The target is a GyrI-like domain-containing protein from a Chloroflexota bacterium.

Target sequence: MPEVVQLSNRRTAVMHAEASTDELPSTFERLFPAVFAALTEQGVSEMGHVTAVYHTMDANQMSLSAGIEIGDDVEPAEPLQLLELPACEAIKAEHYGPYDQLYQTHELVMGHLQEIGRTPAGGPIERYITDPEAEPDPSKWLTEIYLPLE

Starting nanobody, numbered sequentially along the chain: EVQLVESGGGLVQAGGSLRLSCAASGFTFSRSIMGWYRQAPGKQRVVVASIFSNGTTAYSNSVKGRFTISRDNAKNTVYLQMNSLKPEDTAVYYCAKYRLGGGEVSPDGNFYWGQGTQVTVSS

Modelled complex:
């Protein structure tokens, strides 16, 4: 059930991409390993959640960042970019299930946004909590969705 | 339960070679990002090398050209071939599986760890 929460400031090492909805799986399969490889080459060990941010979306095309949260003392260099997300209120929802059903949970978040009459401060954020490589049952995969609010 | 067991450490003279192995179980090894990390006495654990499910590799600058990470998906095993060893390579070496899930940002971060194997390089 969606709820409004307070998010702290977050720093994420990212790579950006433009993709259609159909291209998202292959885009993430390319980007997340590339981000991790770059962090490895830069000697970064202080990492957190695997995260995607959708900056703009329409029916056929989206602008996104894919990355890994990093420590306060980490300054990523090319090819990585730093994405700082300021402390804010956000609508939070938990998605249990496979990733191709995430649109259902995004619809719940948008419905809640309309109910509370707030203005979004940016696009939605996905944080991938469950390690699918260690959890074979996709119905148990947890993804957190956040929509920042003004 | 994710389990990682390192072997192959030991004492070696500078310029020598060692090969480390990590036997893995409890997860889908062939889809996993695996790595080697090391911790010198009194220092933070730091990345050495990573290997991805598609075989792509990444290395820290301090070991590029001397160390080779590889994997054998049939044996659920990851390797680190260490050549041209230097005294500064002396450390406990840890096998790591990158944990795609989450945790709060920390130096021990998003990884499952083995128990470590000691590598000592004498001059």
């Amino acid at each position: 059930m969606p709820e409004v929460v307070q998010l702290s400031n977050r720093r994420t090492a990212v790579m950006h991409a433009e993709a259609s909805t159909d291209e998202l799986p292959s885009t993430f399969e390319r980007l997340f390993p590339a981000v991790f490889a770059a962090l490895t080459e830069q000697g970064v060990s202080e990492m957190g959640h695997v995260t995607a941010v959708y900056h703009t979306m329409d029916a056929n095309q989206m602008s996104l960042s894919a990355g890994i949260e990093i420590g306060d003392d980490v300054e990523p260099a090319e090819p990585l970019q730093l994405l700082e997300l300021p402390a804010c209120e956000a609508i939070k929802a938990e998605h249990y299930g496979p990733y191709d059903q995430l649109y259902q949970t995004h619809e719940l978040v948008m419905g809640h946004l309309q109910e509370i009459g707030r203005t979004p401060a940016g696009g939605p954020i996905e944080r991938y909590i469950t390690d699918p490589e260690a959890e074979p049952d996709p119905s148990k995969w947890l993804t957190e969705i956040y929509l920042p609010l003004e | 339960e994710v389990q990682l067991v390192e072997s192959g450490g030991g004492l070696v003279q500078a310029g020598g070679s060692l090969r480390l192995s990590c036997a893995a179980s409890g997860f889908t090894f062939s889809r996993s990002i695996m790595g080697w990390y090391r911790q010198a006495p009194g220092k933070q654990r730091v990345v050495v090398a990573s290997i991805f499910s598609n075989g792509t590799t990444a290395y820290s600058n301090s070991v590029k050209g001397r160390f080779t990470i590889s994997r054998d998906n049939a044996k659920n095993t990851v390797y680190l071939q260490m050549n041209s060893l230097k005294p500064e390579d002396t450390a406990v070496y840890y096998c790591a599986k990158y944990r795609l899930g989450g945790g709060e940002v920390s130096p021990d971060g998003n990884f499952y760890w083995g128990q470590g194997t000691q590598v000592t390089v004498s001059s």

All structures and outcomes here come from computation, so each verdict reflects a predicted interface and not a measured affinity.

The first mutant, Y98K/S106L/N110F, falls far behind the starting design in the prediction. In the starting CDR3, Tyr98 rests against target Phe36 and Val50, while Asn110 contacts target Met47 and Gly48 and hydrogen-bonds to the latter's backbone; Ser106 is peripheral. A charge on a hydrophobic patch and the loss of a hydrogen-bonding amide are both plausible costs, but the mutant cannot be placed reliably. The starting design remains the baseline.

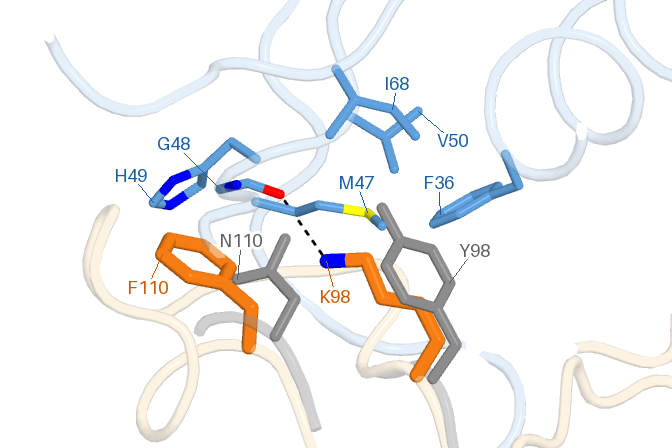
N110F and Y98K, with old side chains gray, new ones orange, and target residues, including Phe36, Met47, Gly48 and Val50, blue. Dashes in these pictures mark polar contacts in a single prediction; the text goes by what most predictions agree on, which may be fewer bonds.

F27L/L100F/G103D leaves predicted affinity about the same and is not kept. In CDR3, Phe100 trades leucine's contacts with target Asp131 and Glu133 for the more hydrophobic Phe32, Val50 and Tyr128, and Asp103 retains a backbone hydrogen bond to target His49. Losses in CDR1 may offset any gain: residue 27 leaves target Ala134, and Ser32 no longer bonds to target Glu133.

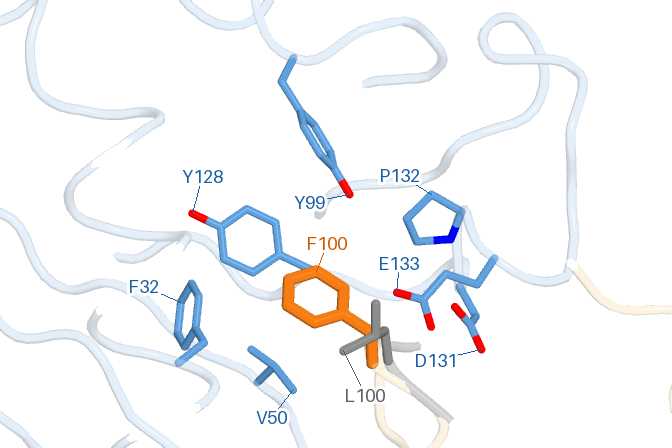
L100F near target Phe32, Val50, Tyr128 and Pro132.

With L100G/V105P, the modelled interface improves, and this mutant becomes the baseline. Gly100 gives up leucine's packing, while Pro105 keeps valine's contacts with target Glu46, Met47, Glu69 and Ile70 and adds Gly48 and Gly71. Binder Tyr98 also gains a hydrogen bond to the target's Gly48 backbone. A flexible glycine and a rigid proline may together seat CDR3 better, although their contributions cannot be separated.

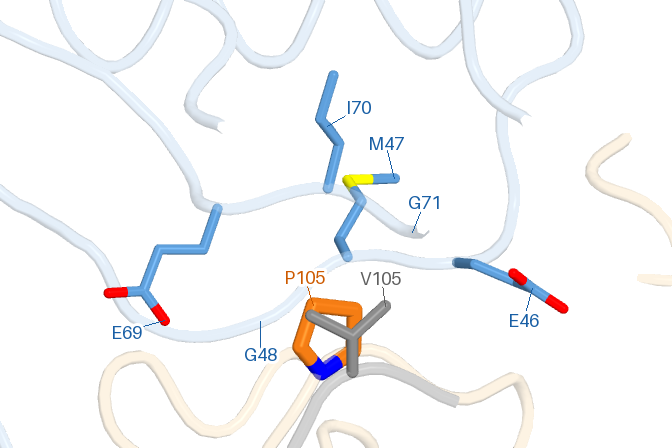
V105P with target Glu46 to Gly48 and Glu69 to Gly71.

Y98G/P107L is predicted to weaken binding greatly and is discarded. It removes the CDR3 ring lying on target Phe36 and Val50, as well as the proline against target Glu46. No dependable complex emerges; an uncovered hydrophobic patch is a likely cause, but P107L may contribute.

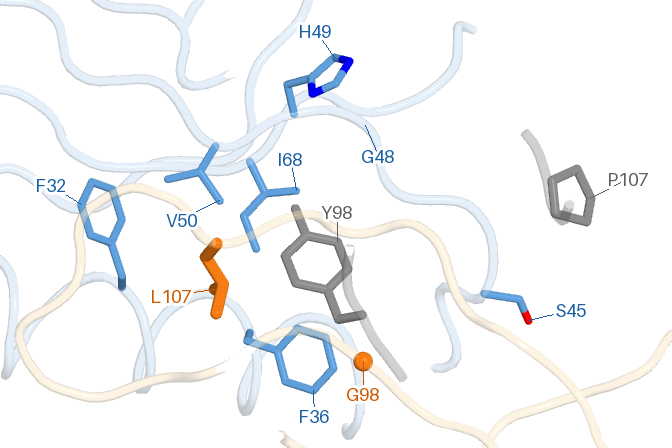
Y98G and P107L with target Phe36, Ser45, Gly48 and Val50.

Predicted affinity is far lower for R99Y/F111I, so the baseline stands. In CDR3, Arg99 only grazes target Asp131, whereas Phe111 sits against target Phe36 and Met47. Isoleucine may be unable to replace that broad aromatic face, though the mutant's placement is too uncertain to blame either mutation.

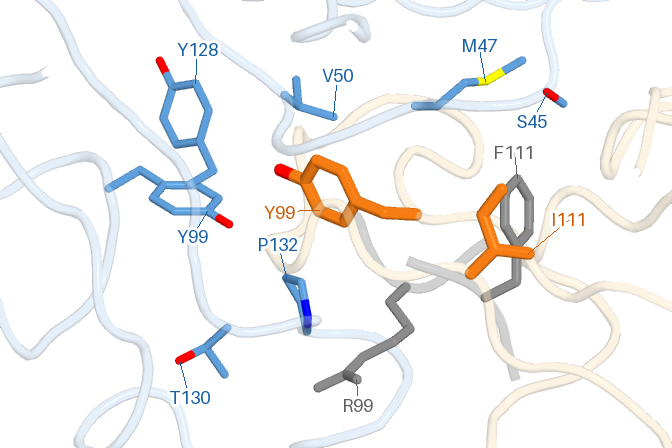
R99Y and F111I with target Met47, Val50, Tyr128 and Pro132.

G26V/F52I comes out level in the prediction and is set aside. In CDR2, Ile52 keeps phenylalanine's contacts with target Pro33 and Phe36 but loses Ala37, while Val26 in CDR1 merely brushes target Glu133. This target helix appears not to need an aromatic partner at binder position 52.

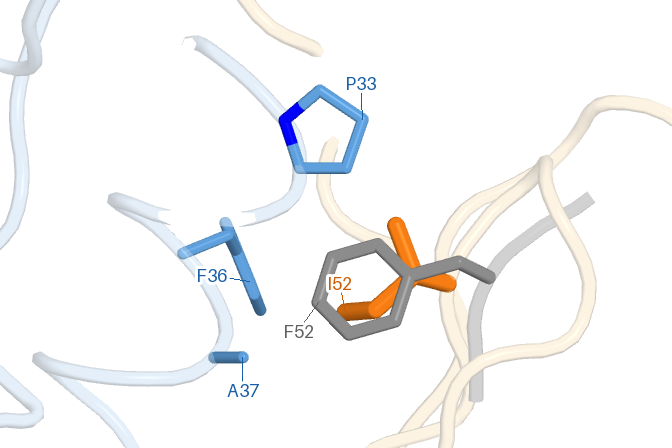
F52I beside target Pro33, Phe36 and Ala37.

The modelled interface deteriorates sharply with S32R/Y59F/Y98F, which is dropped. In the baseline, binder Ser32 lightly touches target Glu133, and binder Tyr59 skims target Thr40 and Glu41. A bulky arginine could crowd CDR1, and Phe98 lacks the hydroxyl that bonds to target Gly48, but without a credible bound structure the cause remains open.

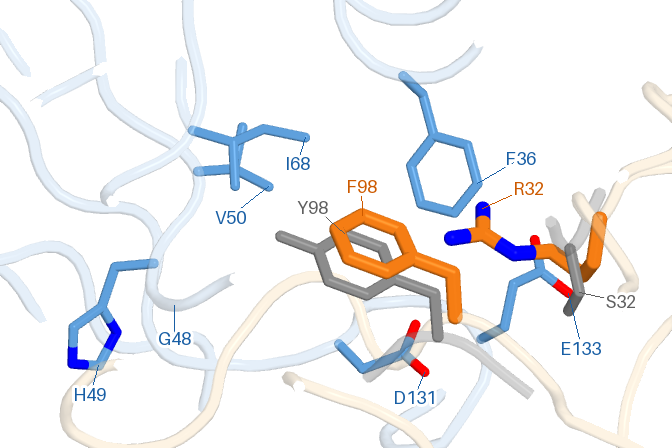
Y98F and S32R with target Phe36, Gly48, Val50 and Glu133.

R99S/G100I makes no appreciable difference to predicted binding, and the baseline is retained. Ser99, like arginine, scarcely reaches target Asp131. Ile100 adds hydrophobic contact with target Val50 and Pro132, but binder Tyr98 loses its bond to target Gly48, so these CDR3 changes may cancel.

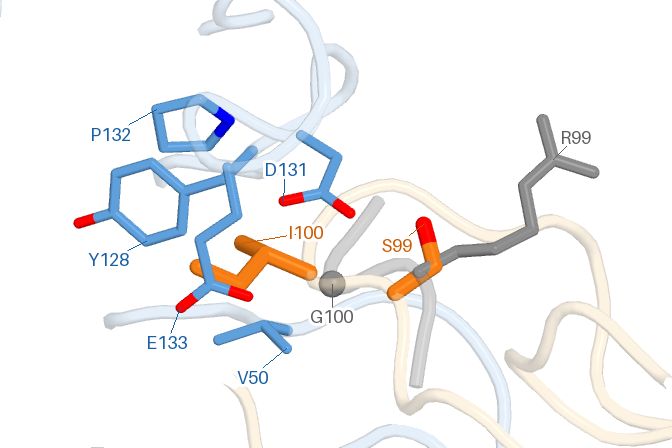
G100I and R99S with target Val50, Asp131 and Pro132.

S53G/Y98F comes out ahead in the prediction and is carried forward. Phe98 forfeits the hydrogen bond to target Gly48 but reaches Ile68 as well as Phe36 and Val50, suggesting that this patch suits a wholly nonpolar ring. Residue 53 in CDR2 makes no persistent contact before or after, though glycine could help indirectly. The earlier setback involving Y98F therefore probably depends on its accompanying mutations.

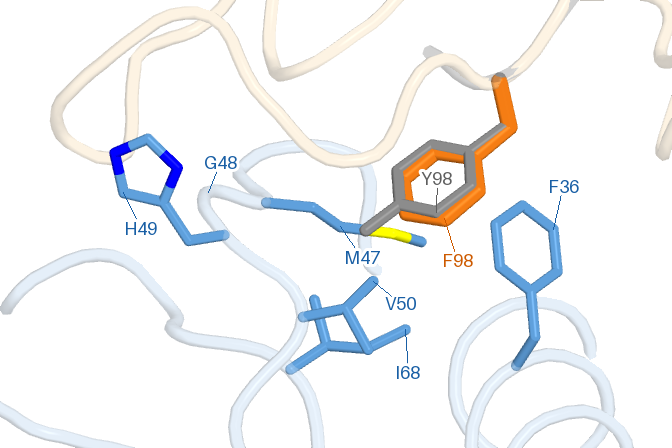
Y98F among target Phe36, Val50 and Ile68.

F52V/N54D is predicted to strengthen binding greatly and becomes the baseline. The smaller Val52 keeps only target Pro33, and residue 54 has no stable partner in either form. Elsewhere, target Glu41 gains a hydrogen bond from the backbone of binder Tyr59 and a salt bridge with framework Lys64, while binder Gly103 loses its bond to target His49. CDR2 may settle differently along the helix, but neither mutation can be credited alone.

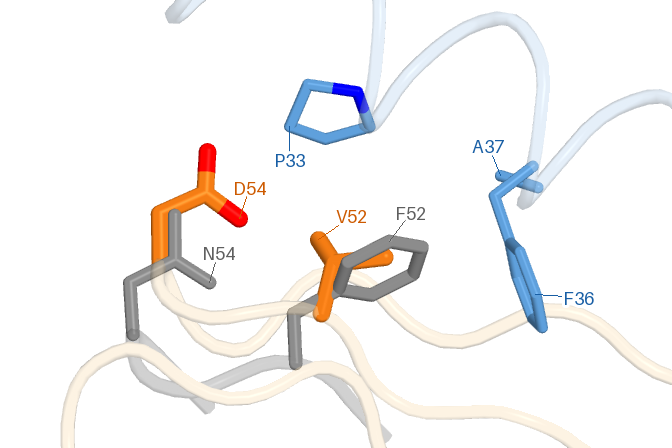
F52V and N54D with target Pro33, Phe36 and Ala37.

Predicted affinity is essentially unchanged by S32A/A58G, which is not adopted. Ala32 in CDR1 cannot make serine's hydrogen bond to target Glu133, and Gly58 in CDR2 loses most of alanine's contact with target Ala37, Thr40 and Glu41. Either these interactions matter little, or new packing of framework Val47 against target Ser45 compensates.

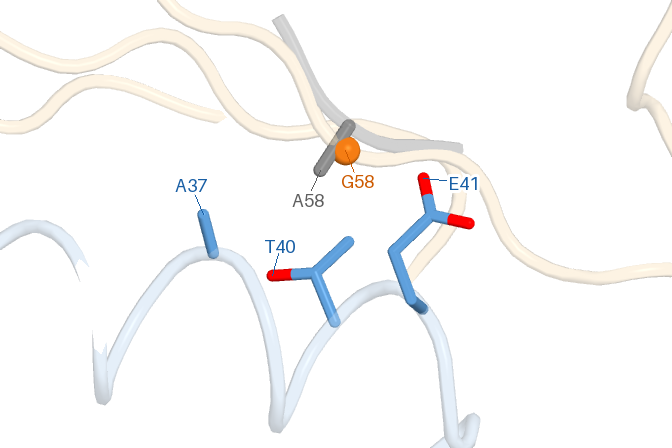
A58G beside target Ala37, Thr40 and Glu41.

R31D/K97N comes out far behind in the prediction and is rejected. Lys97 in CDR3 forms salt bridges with target Asp131 and Glu133, which the shorter, neutral asparagine loses. Asp31 in CDR1 remains marginal but puts a negative charge near the same acidic loop, and binder Phe27 and Ser32 lose their hold there. Poorer charge complementarity is the likely explanation.

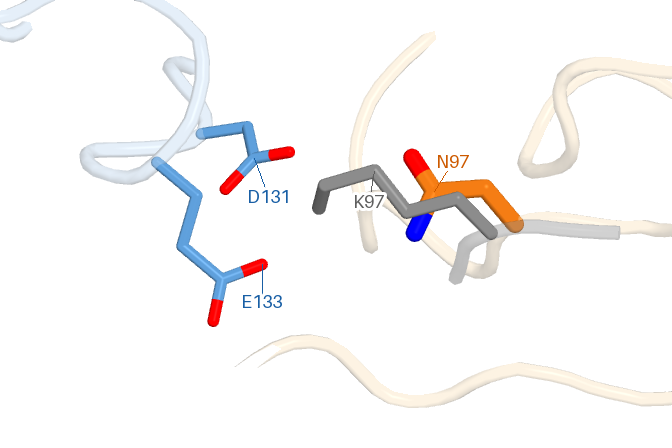
K97N with target Asp131 and Glu133.

For A58G/S106G/P107T, predicted affinity is higher, making it the new baseline. The mutated residues themselves lose contact: Gly58 withdraws from the target helix, Thr107 gives up proline's packing against target Glu46, and Gly106 stays peripheral. However, binder Val47 now lies against target Ser45, and binder Asn110 packs against target Met47, moving its hydrogen bond from the Gly48 backbone to that of Met47. Since A58G is neutral alongside S32A, a more pliable CDR3 may be responsible.

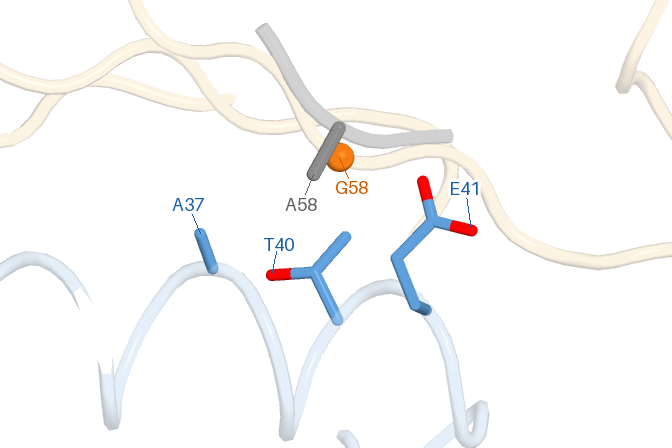
A58G with target residues Ala37, Thr40 and Glu41.

With G26E/F98L, the modelled interface deteriorates severely, and the baseline holds. Leu98 retains target Phe36 but loses Val50 and Ile68, and the backbone bond between binder Gly100 and target Val50 disappears. Glu26 makes no lasting contact. Leucine probably underfills the patch, although an added negative charge in CDR1 may also hurt.

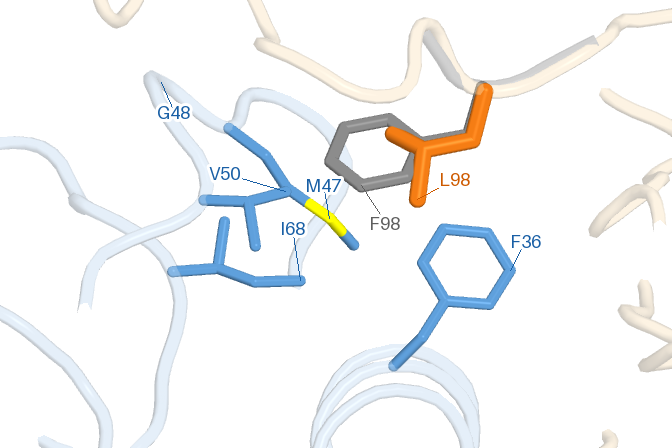
F98L among target Phe36, Val50 and Ile68.

T28R/G106Y is predicted to weaken binding and is not retained. Arg28 in CDR1 keeps threonine's contacts with target Glu133 and adds a hydrogen bond to the Pro132 backbone. Tyr106 spreads over target Glu69, Ile70 and Gly71, bonding to the Ile70 backbone, while binder Pro105 loses Ile70 and Gly71. The tyrosine may thus displace a better-fitting neighbour.

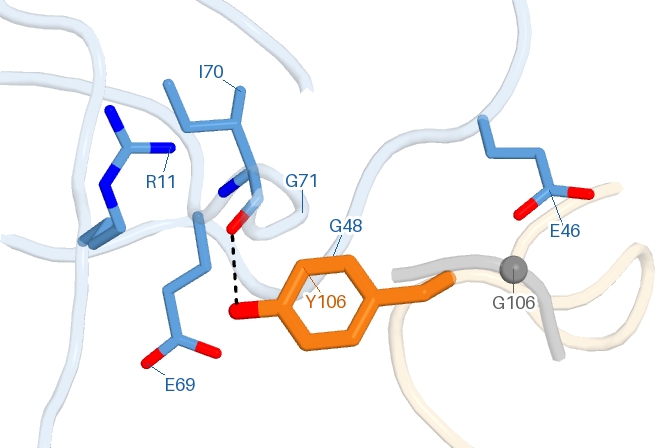
G106Y with target Glu69, Ile70 and Gly71.

The best design overall carries F52V/S53G/N54D/A58G/Y98F/L100G/V105P/S106G/P107T. Its interface is modelled with confidence, and it comes out far ahead of the start in the prediction.

Final sequence: EVQLVESGGGLVQAGGSLRLSCAASGFTFSRSIMGWYRQAPGKQRVVVASIVGDGTTGYSNSVKGRFTISRDNAKNTVYLQMNSLKPEDTAVYYCAKFRGGGGEPGTDGNFYWGQGTQVTVSS

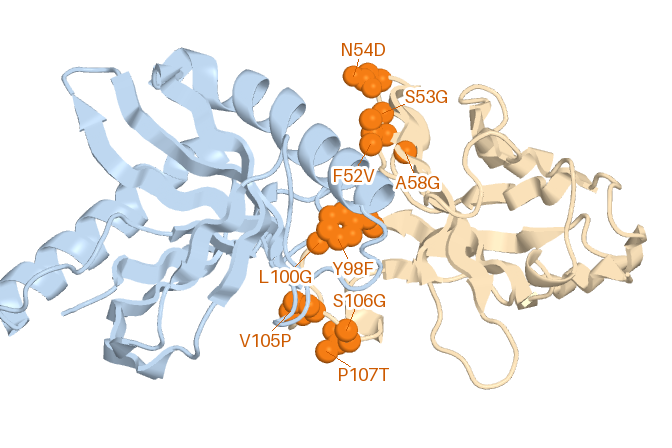
The final complex, with the target pale blue, the binder pale orange and side chains that differ from the start as orange spheres.

Against this target, the predictions favor an aromatic ring at binder position 98, preferably phenylalanine, covering target Phe36, Val50 and Ile68, with binder Ile33 and Phe111 also meeting Phe36. They favor a positive Lys97 facing target Asp131 and Glu133, and Pro105 and Asn110 along target Met47 and Gly48. On the target helix, the preferred arrangement has a compact binder Val52 against Pro33, with binder Ser50 bonding to Thr40 and binder Tyr59 and Lys64 engaging Glu41. Glycines at binder positions 53, 58, 100 and 106 accompany gains, though always alongside other mutations.

The changes to avoid, likewise judged only in combination, are non-aromatic residues at binder positions 98 and 111, loss of positive charge opposite the acidic loop, and bulk at position 106 that competes with Pro105. Additional contacts alone do not ensure higher predicted affinity; smaller side chains that may let neighbouring residues settle often fare better.